Designing a nanobody against LSm1

A protein surface that mixes greasy and charged side chains poses a double problem: a binder must cover the nonpolar patches without burying charges that have no partner. The target here, U6 snRNA-associated Sm-like protein LSm1 from Chytridiomycetes, presented such a surface on its strands and neighboring helices. All structures and outcomes below were computed, and none was confirmed by experiment.

Target sequence: MDSFLPGAASLVDCVDKKLLVILRDGRKLIGYLRSYDQFANLVLQDTMERMYHNDTYGEEYRGMFVVRGENVVLLGELDEEREAMHLRSLREVPSAEINAIVKKEAEARKQMDLVTGKILHARGFCVDFAETDHY

Starting nanobody: QVQLQESGGGLVQAGGSLRLSCAASGSLSGILAMGWYRQAPGKQRELVAAITDTGTTVYANSVKGRFTISRDNAANTVYLQMNSLKPEDTAVYYCNVIKSISGSTTEQYWGQGTQVTVSS

In silico complex, binder last:
């Protein structure tokens, strides 16, 4: 992937700015860029991880947070005015509620993957070396 | 897979305006963000603006206040309104989509690029 990270020159314009960072695993971080290196490894301060579900959102404070450049898929200066307007349309809930929903959805996806594997096995497709059943 | 169709580039005089459009089609579940990058000759591709699936917007410092990103969710189309254009904005502009795959990984999709040239 040759173009999903900003170059070092553009990062100099972001020092001490409040950034949105989206990671390769889909996590969204908001924090102040305090330092970076040539590989876009970042040190963020006052970092919040923000999670969304339908018309709700939650935040979890991470403090000083180091982000490896290889995990960054989006980095840009947050538009605080538009963000404030957007958040007014959402209801803030404890992050534990959103974490519970994410855990439930991940478990449902895991169970669907197991069912899909069982269906493929029964139709003569090998999914792996060991038969996988869900209980 | 996501297919991206860009339009709206061209030649414009400094101080002028252009509006870029990018329509996404194909497998559109799991989009995390849509946006625009640009690449001038001899430079690295850089973020211009992005809008997330929840409406959060981000901008490069060099375009803040001049460019506005917006999204039509029903049409899966992202727009970049570029005002007060400068010769330094001359670049190929690429549409980008970031999509979540399997809940734990992401993929990026790119358009073919559209040339924006700002003459002095």
């Amino acid at each position: 992937m040759d173009s999903f990270l900003p170059g070092a020159a553009s990062l100099v314009d972001c020092v001490d700015k409040k950034l949105l960072v989206i990671l390769r695993d889909g996590r969204k971080l908001i924090g102040y860029l305090r330092s970076y290196d040539q590989f876009a490894n970042l040190v963020l301060q006052d970092t919040m991880e923000r999670m969304y579900h339908n018309d709700t959102y939650g935040e979890e404070y991470r403090g000083m947070f180091v982000v490896r450049g290889e995990n960054v898929v989006l980095l840009g200066e947050l538009d605080e005015e538009r963000e404030a307007m957007h958040l007014r349309s959402l209801r803030e809930v404890p992050s534990a509620e959103i974490n519970a929903i994410v855990k439930k959805e991940a478990e449902a996806r895991k169970q669907m993957d197991l069912v899909t594997g069982k269906i493929l096995h029964a139709r003569g497709f090998c999914v792996d070396f060991a038969e996988t059943d869900h209980y | 897979q996501v297919q991206l169709q860009e339009s709206g580039g061209g030649l414009v005089q400094a101080g002028g305006s252009l509006r870029l459009s990018c329509a996404a089609s194909g497998s559109l579940s799991g989009i995390l963000a849509m946006g625009w990058y640009r690449q001038a000759p001899g430079k690295q591709r850089e973020l211009v603006a992005a809008i997330t699936d929840t409406g959060t917007t981000v901008y490069a410092n060099s375009v803040k206040g001049r460019f506005t990103i917006s999204r039509d969710n029903a049409a899966n189309t992202v727009y970049l309104q570029m005002n007060s254009l400068k010769p330094e904005d001359t670049a190929v502009y690429y549409c980008n989509v970031i999509k979540s795959i399997s809940g734990s990984t992401t993929e990026q999709y790119w358009g073919q690029g559209t040339q924006v040239t700002v003459s002095s």

Numbering is sequential along each chain, not by an antibody scheme. Initially, nanobody Leu47 and Ala50 covered target Leu74, while nanobody Asp53 and Lys64 formed salt bridges with target Lys28 and Glu77. Each nanobody mutant was built on and compared with the baseline, the best design so far.

L32G with S102V was predicted to diminish binding. In CDR1, Leu32 had rested on target Gly26, whereas glycine only grazed target Lys28. In CDR3, position 102 made only faint contacts before and after, so valine probably offered little to replace the lost packing.

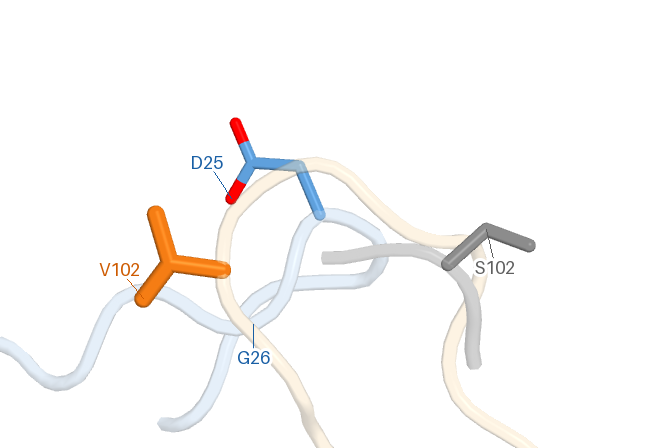
S102V is shown near target Asp25 and Gly26, with the old side chain gray, the new one orange and target residues blue. These views use one predicted model apiece and draw its polar contacts as dashes; a bond that most other predictions lack is treated as absent in the text.

T56R with S102W made the nanobody far less likely to bind, by the model. Thr56 in CDR2 had nestled against target Glu83 and hydrogen-bonded to it. Both replacements were much bulkier, so crowding was plausible, but the mutant could not be placed reliably on the target.

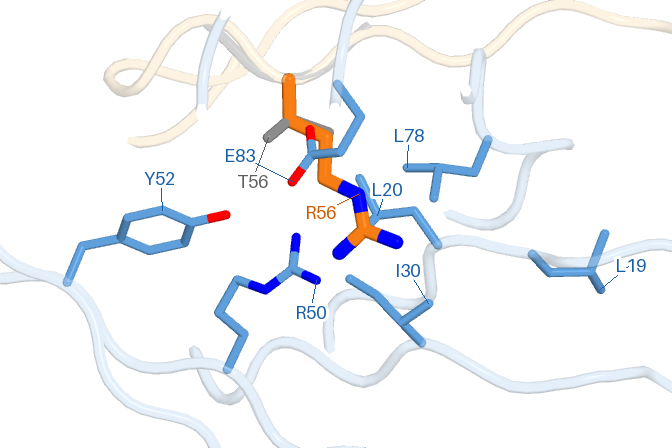
T56R is overlaid on the earlier pose, among target Leu20, Tyr52, Leu78 and Glu83.

T52H and S102D together were predicted to diminish binding sharply. Nanobody Thr52 had lightly touched target Leu20, Ile22 and Lys28, and Ser102 had grazed target Arg109. A histidine ring may have fitted poorly, although the new arrangement was too uncertain to show this.

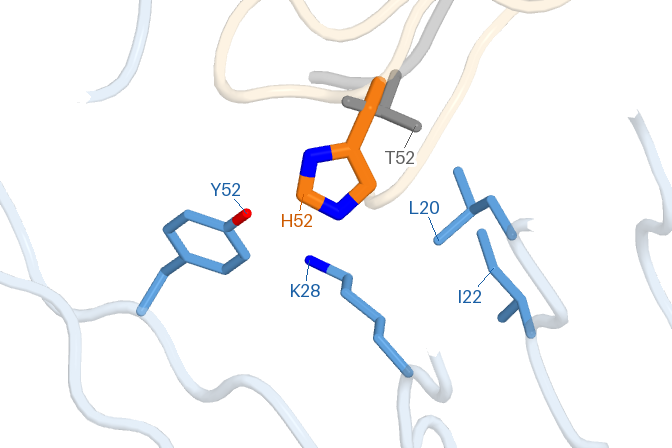
T52H is shown with target Leu20, Ile22, Lys28 and Tyr52.

With V58N and Q108M, modelled binding became much less likely. Val58 had lain against target Leu20, Gly76 and Glu77, and Gln108 against target Met1. No dependable complex emerged, but a polar amide at 58 may have been costly to bury on that largely nonpolar surface.

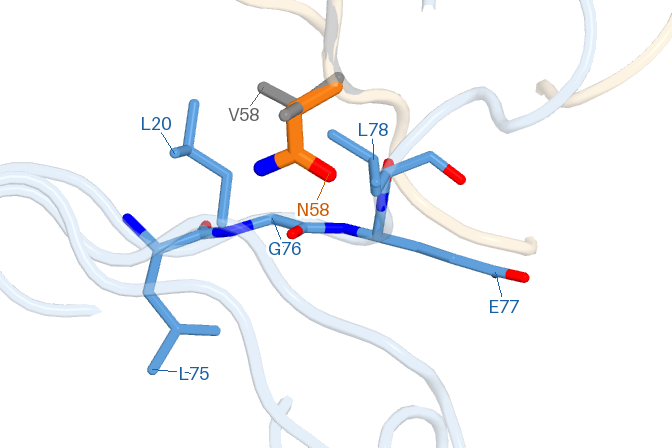
V58N is overlaid on the earlier pose, beside target Leu20, Gly76 and Glu77.

The A33P, T57K mutant was less likely to bind, by the model. Ala33 had skimmed target Ile22 and Leu74, and Thr57 a stretch including target Asp79 and Arg82. These faint contacts did not explain the result, and the mutant's placement was uncertain.

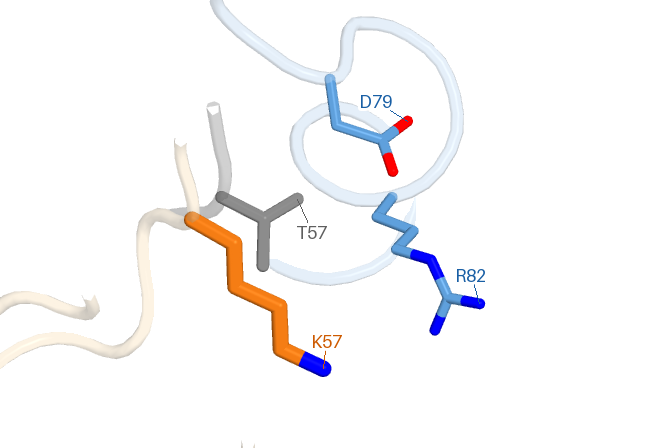
T57K is shown beside target Asp79 and Arg82.

Combining D53Q with V58K was predicted to diminish binding greatly. Glutamine removed the charge that had paired with target Lys28, while lysine put a charge where valine had covered target Leu20. Either could have been responsible, and no trustworthy structure was obtained.

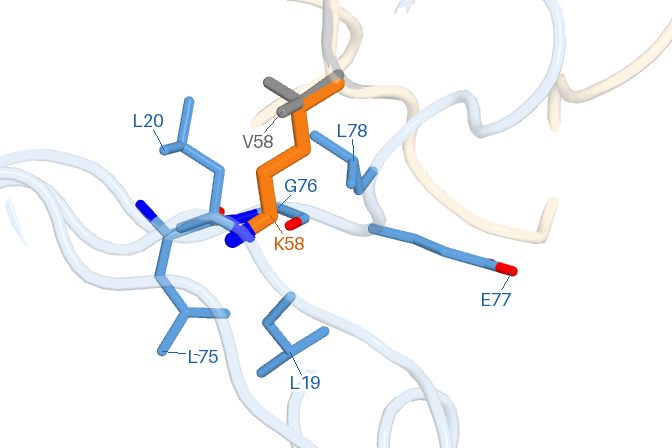
V58K is overlaid on the earlier pose, near target Leu20, Leu75, Gly76 and Glu77.

T54S with V58I was predicted to boost binding, and this mutant became the baseline. Thr54 had leaned on target Tyr52 and made a backbone hydrogen bond to target His86; in the shifted complex, Ser54 simply rested against His86. Ile58 lay across target Leu74, Leu75 and Gly76. Its extra carbon plausibly suited this hydrophobic strand, though neither mutation was tested alone.

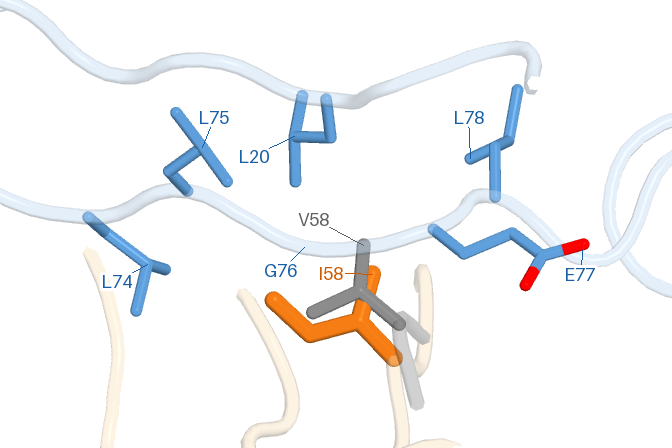
V58I is shown with target Leu20, Leu74, Leu75 and Gly76.

A33G plus T56V left the nanobody less likely to bind, by the model. Gly33 lost alanine's light touch on target Ile22 and Leu74, and Val56 only brushed target Leu20, where threonine had packed. The nanobody moved, bringing its Tyr37 onto target Phe4 but lifting its Ile98 off target Leu74, perhaps a poor exchange.

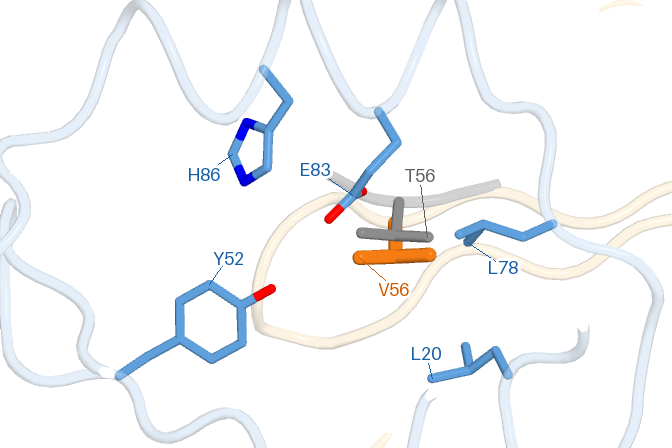
T56V is shown among target Leu20, Tyr52, Leu78 and Glu83.

A50V and S54I were predicted to diminish binding substantially. Val50 still met target Leu74, and Ile54 contacted target Tyr52 and His86. However, nanobody Leu47 and Ile98 both left Leu74, and Thr106 lost a hydrogen bond to the backbone of target Arg24. The larger, branched side chains may have displaced their neighbors.

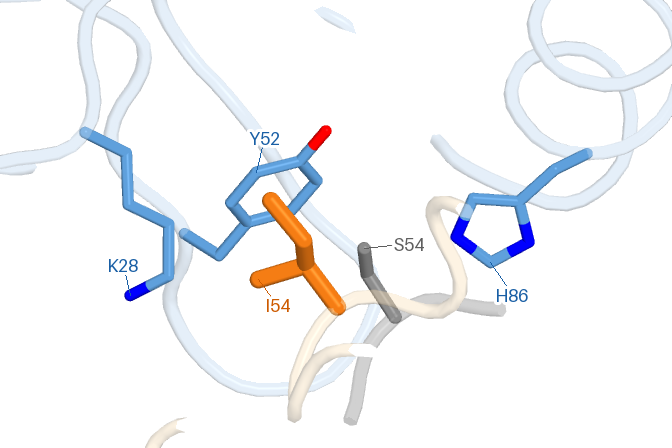
S54I is shown with target Lys28, Tyr52 and His86.

T52D with G103S made binding far more likely, by the model, and both were carried into the baseline. Thr52 had sat against target Leu20, whereas Asp52 joined Asp53 in pairing with the positive charge of target Lys28. Ser103 only grazed target Asp25 and Ala106, where glycine had made no steady contact, but the complex shifted and nanobody Ser100 gained hydrogen bonds to target Arg109. Charge pairing, a less flexible CDR3, or both could have contributed.

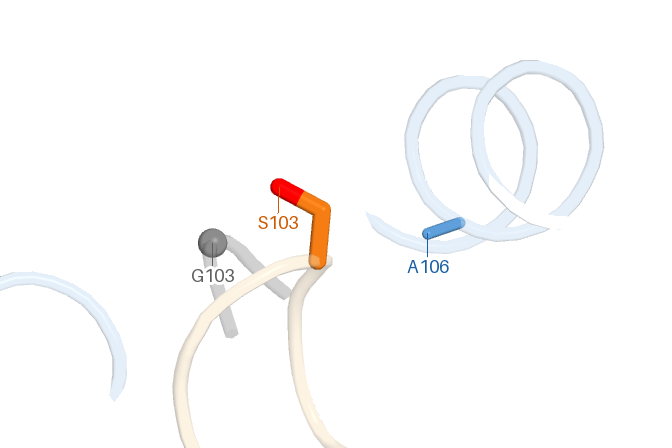
G103S is shown near target Ala106, with the old nanobody overlaid on the new pose.

T56G and S103P were predicted to diminish binding. Both positions touched the target only lightly before and after, but nanobody Ser100 lost its hydrogen bonds to target Arg109, and Thr106 its backbone pairing with target Arg24. Proline may have bent CDR3 unfavorably, although glycine could also have loosened CDR2.

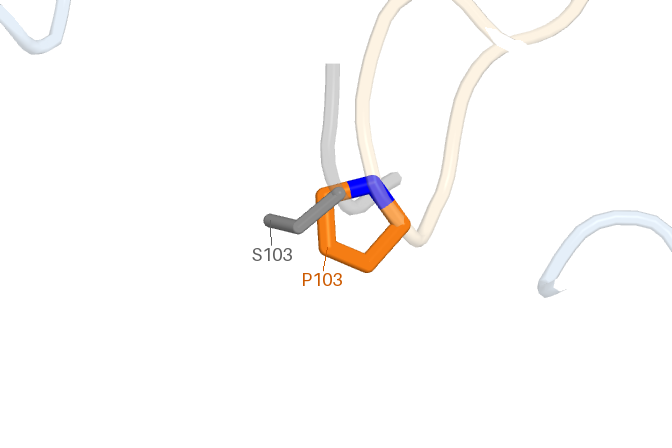
S103P is shown with no target residue close enough to draw.

D52T with S54G left predicted binding about the same, so the baseline stood. The restored Thr52 gave up the salt bridge to target Lys28 but met target Leu20 and hydrogen-bonded to target Glu83. Gly54 exchanged target Tyr52 and His86 for a backbone bond to Glu83. Either these contacts compensated, or the Asp52 salt bridge mattered less than it appeared to.

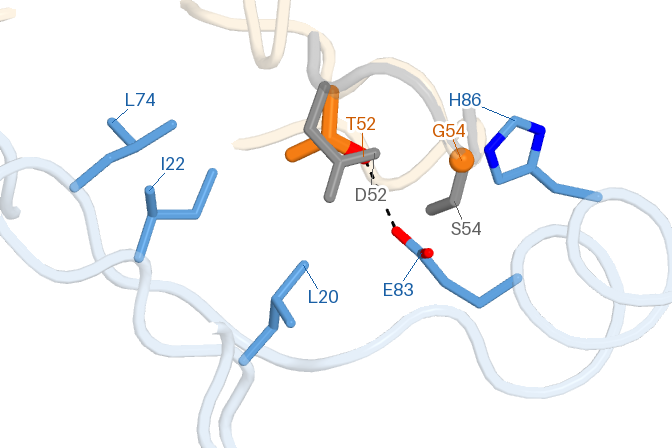
S54G and D52T are shown with target Leu20, Ile22, Glu83 and His86.

The T105D, Q108W mutant was about as likely to bind as the baseline, by the model, and was not kept. Trp108 settled on target Pro6 and Val73, where glutamine had made only glancing contacts. Asp105 drifted from target Arg24 and Asp25, and Thr106 lost its hydrogen bonds to Arg24, possibly cancelling the added packing.

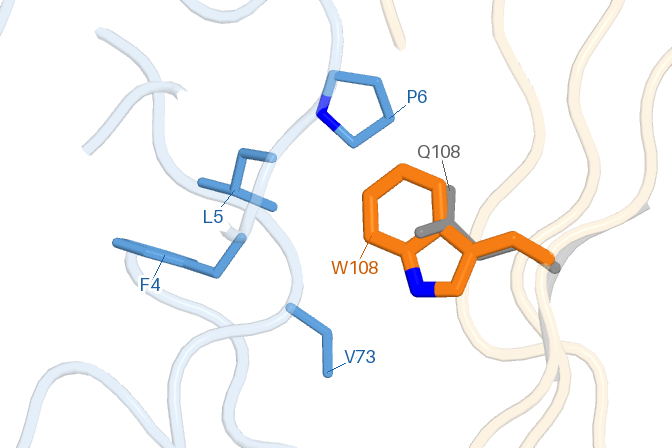
Q108W is shown beside target Phe4, Leu5, Pro6 and Val73.

Pairing D53S with S104N was predicted to diminish binding. Ser53 reduced a salt bridge with target Lys28 to a hydrogen bond, while position 104 still skimmed target Arg24 and Asp25. The lost charge was a plausible cause, though nanobody Trp110 also left target Phe4 and Ser100 lost its backbone bond to target Arg109.

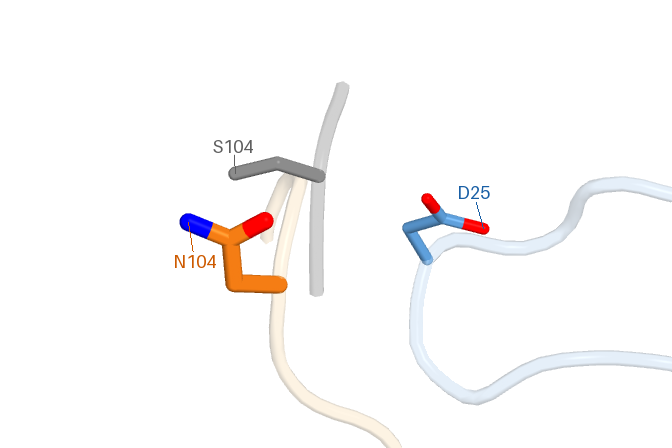
S104N is shown near target Asp25.

S54N with T106N made no appreciable difference to predicted binding and was set aside. Asn54 kept serine's contacts with target Tyr52 and His86 and added a hydrogen bond to target Lys28. Asn106 surrendered threonine's hydrogen bonds to target Arg24, so gains and losses may have balanced.

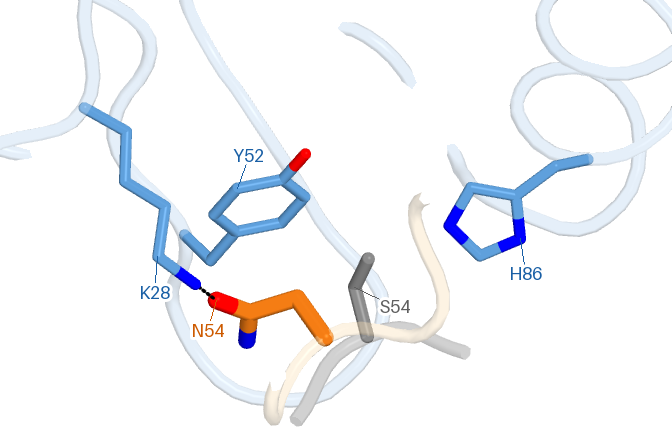
S54N is shown with target Lys28, Tyr52 and His86.

I58F and Q108Y made the nanobody less likely to bind, by the model. Phe58 extended isoleucine's contacts to target Ile22 and Leu75, while Tyr108 merely brushed target Val73. Yet the nanobody shifted, losing hydrogen bonds to target Arg109 and Arg24 and Trp110's contact with target Phe4. Broader packing in one place apparently came at a cost elsewhere.

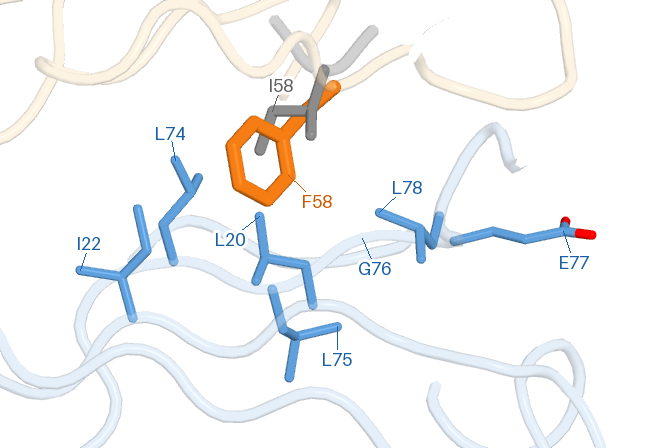
I58F is shown among target Leu20, Ile22, Leu74, Leu75 and Gly76.

The best design overall carried T52D, T54S, V58I and G103S, and by the model it was far more likely to bind than the starting nanobody, with a confidently predicted interface.

Final nanobody: QVQLQESGGGLVQAGGSLRLSCAASGSLSGILAMGWYRQAPGKQRELVAAIDDSGTTIYANSVKGRFTISRDNAANTVYLQMNSLKPEDTAVYYCNVIKSISSSTTEQYWGQGTQVTVSS

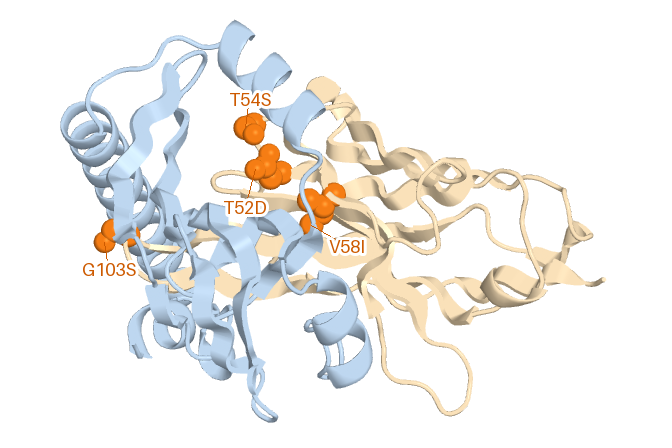
The whole final complex is shown with the target pale blue, the nanobody pale orange and the mutated side chains as orange spheres.

The predictions favored a hydrophobic center with polar contacts around it. Nanobody Leu47, Ala50 and Ile58 covered target Leu74, with a medium-sized aliphatic side chain faring best at 58. Leu32 covered target Gly26, and the aromatic Tyr37 and Trp110 met target Phe4. Around these, Asp52 and Asp53 faced target Lys28, although Asp52 was replaceable when paired with Gly54, and Lys64 faced target Glu77. In CDR3, serine at 103 accompanied hydrogen bonds from Ser100 to target Arg109 and from Thr106 to target Arg24.

Because mutations came in pairs, the cautions remained inferences. The predictions disfavored mutants with polar, charged or aromatic residues at 58, no negative charge at 53, glycine at 32, proline at 103, or extra bulk at 50 and 54 together. Above all, they favored filling the hydrophobic strand surface without displacing the polar contacts around it.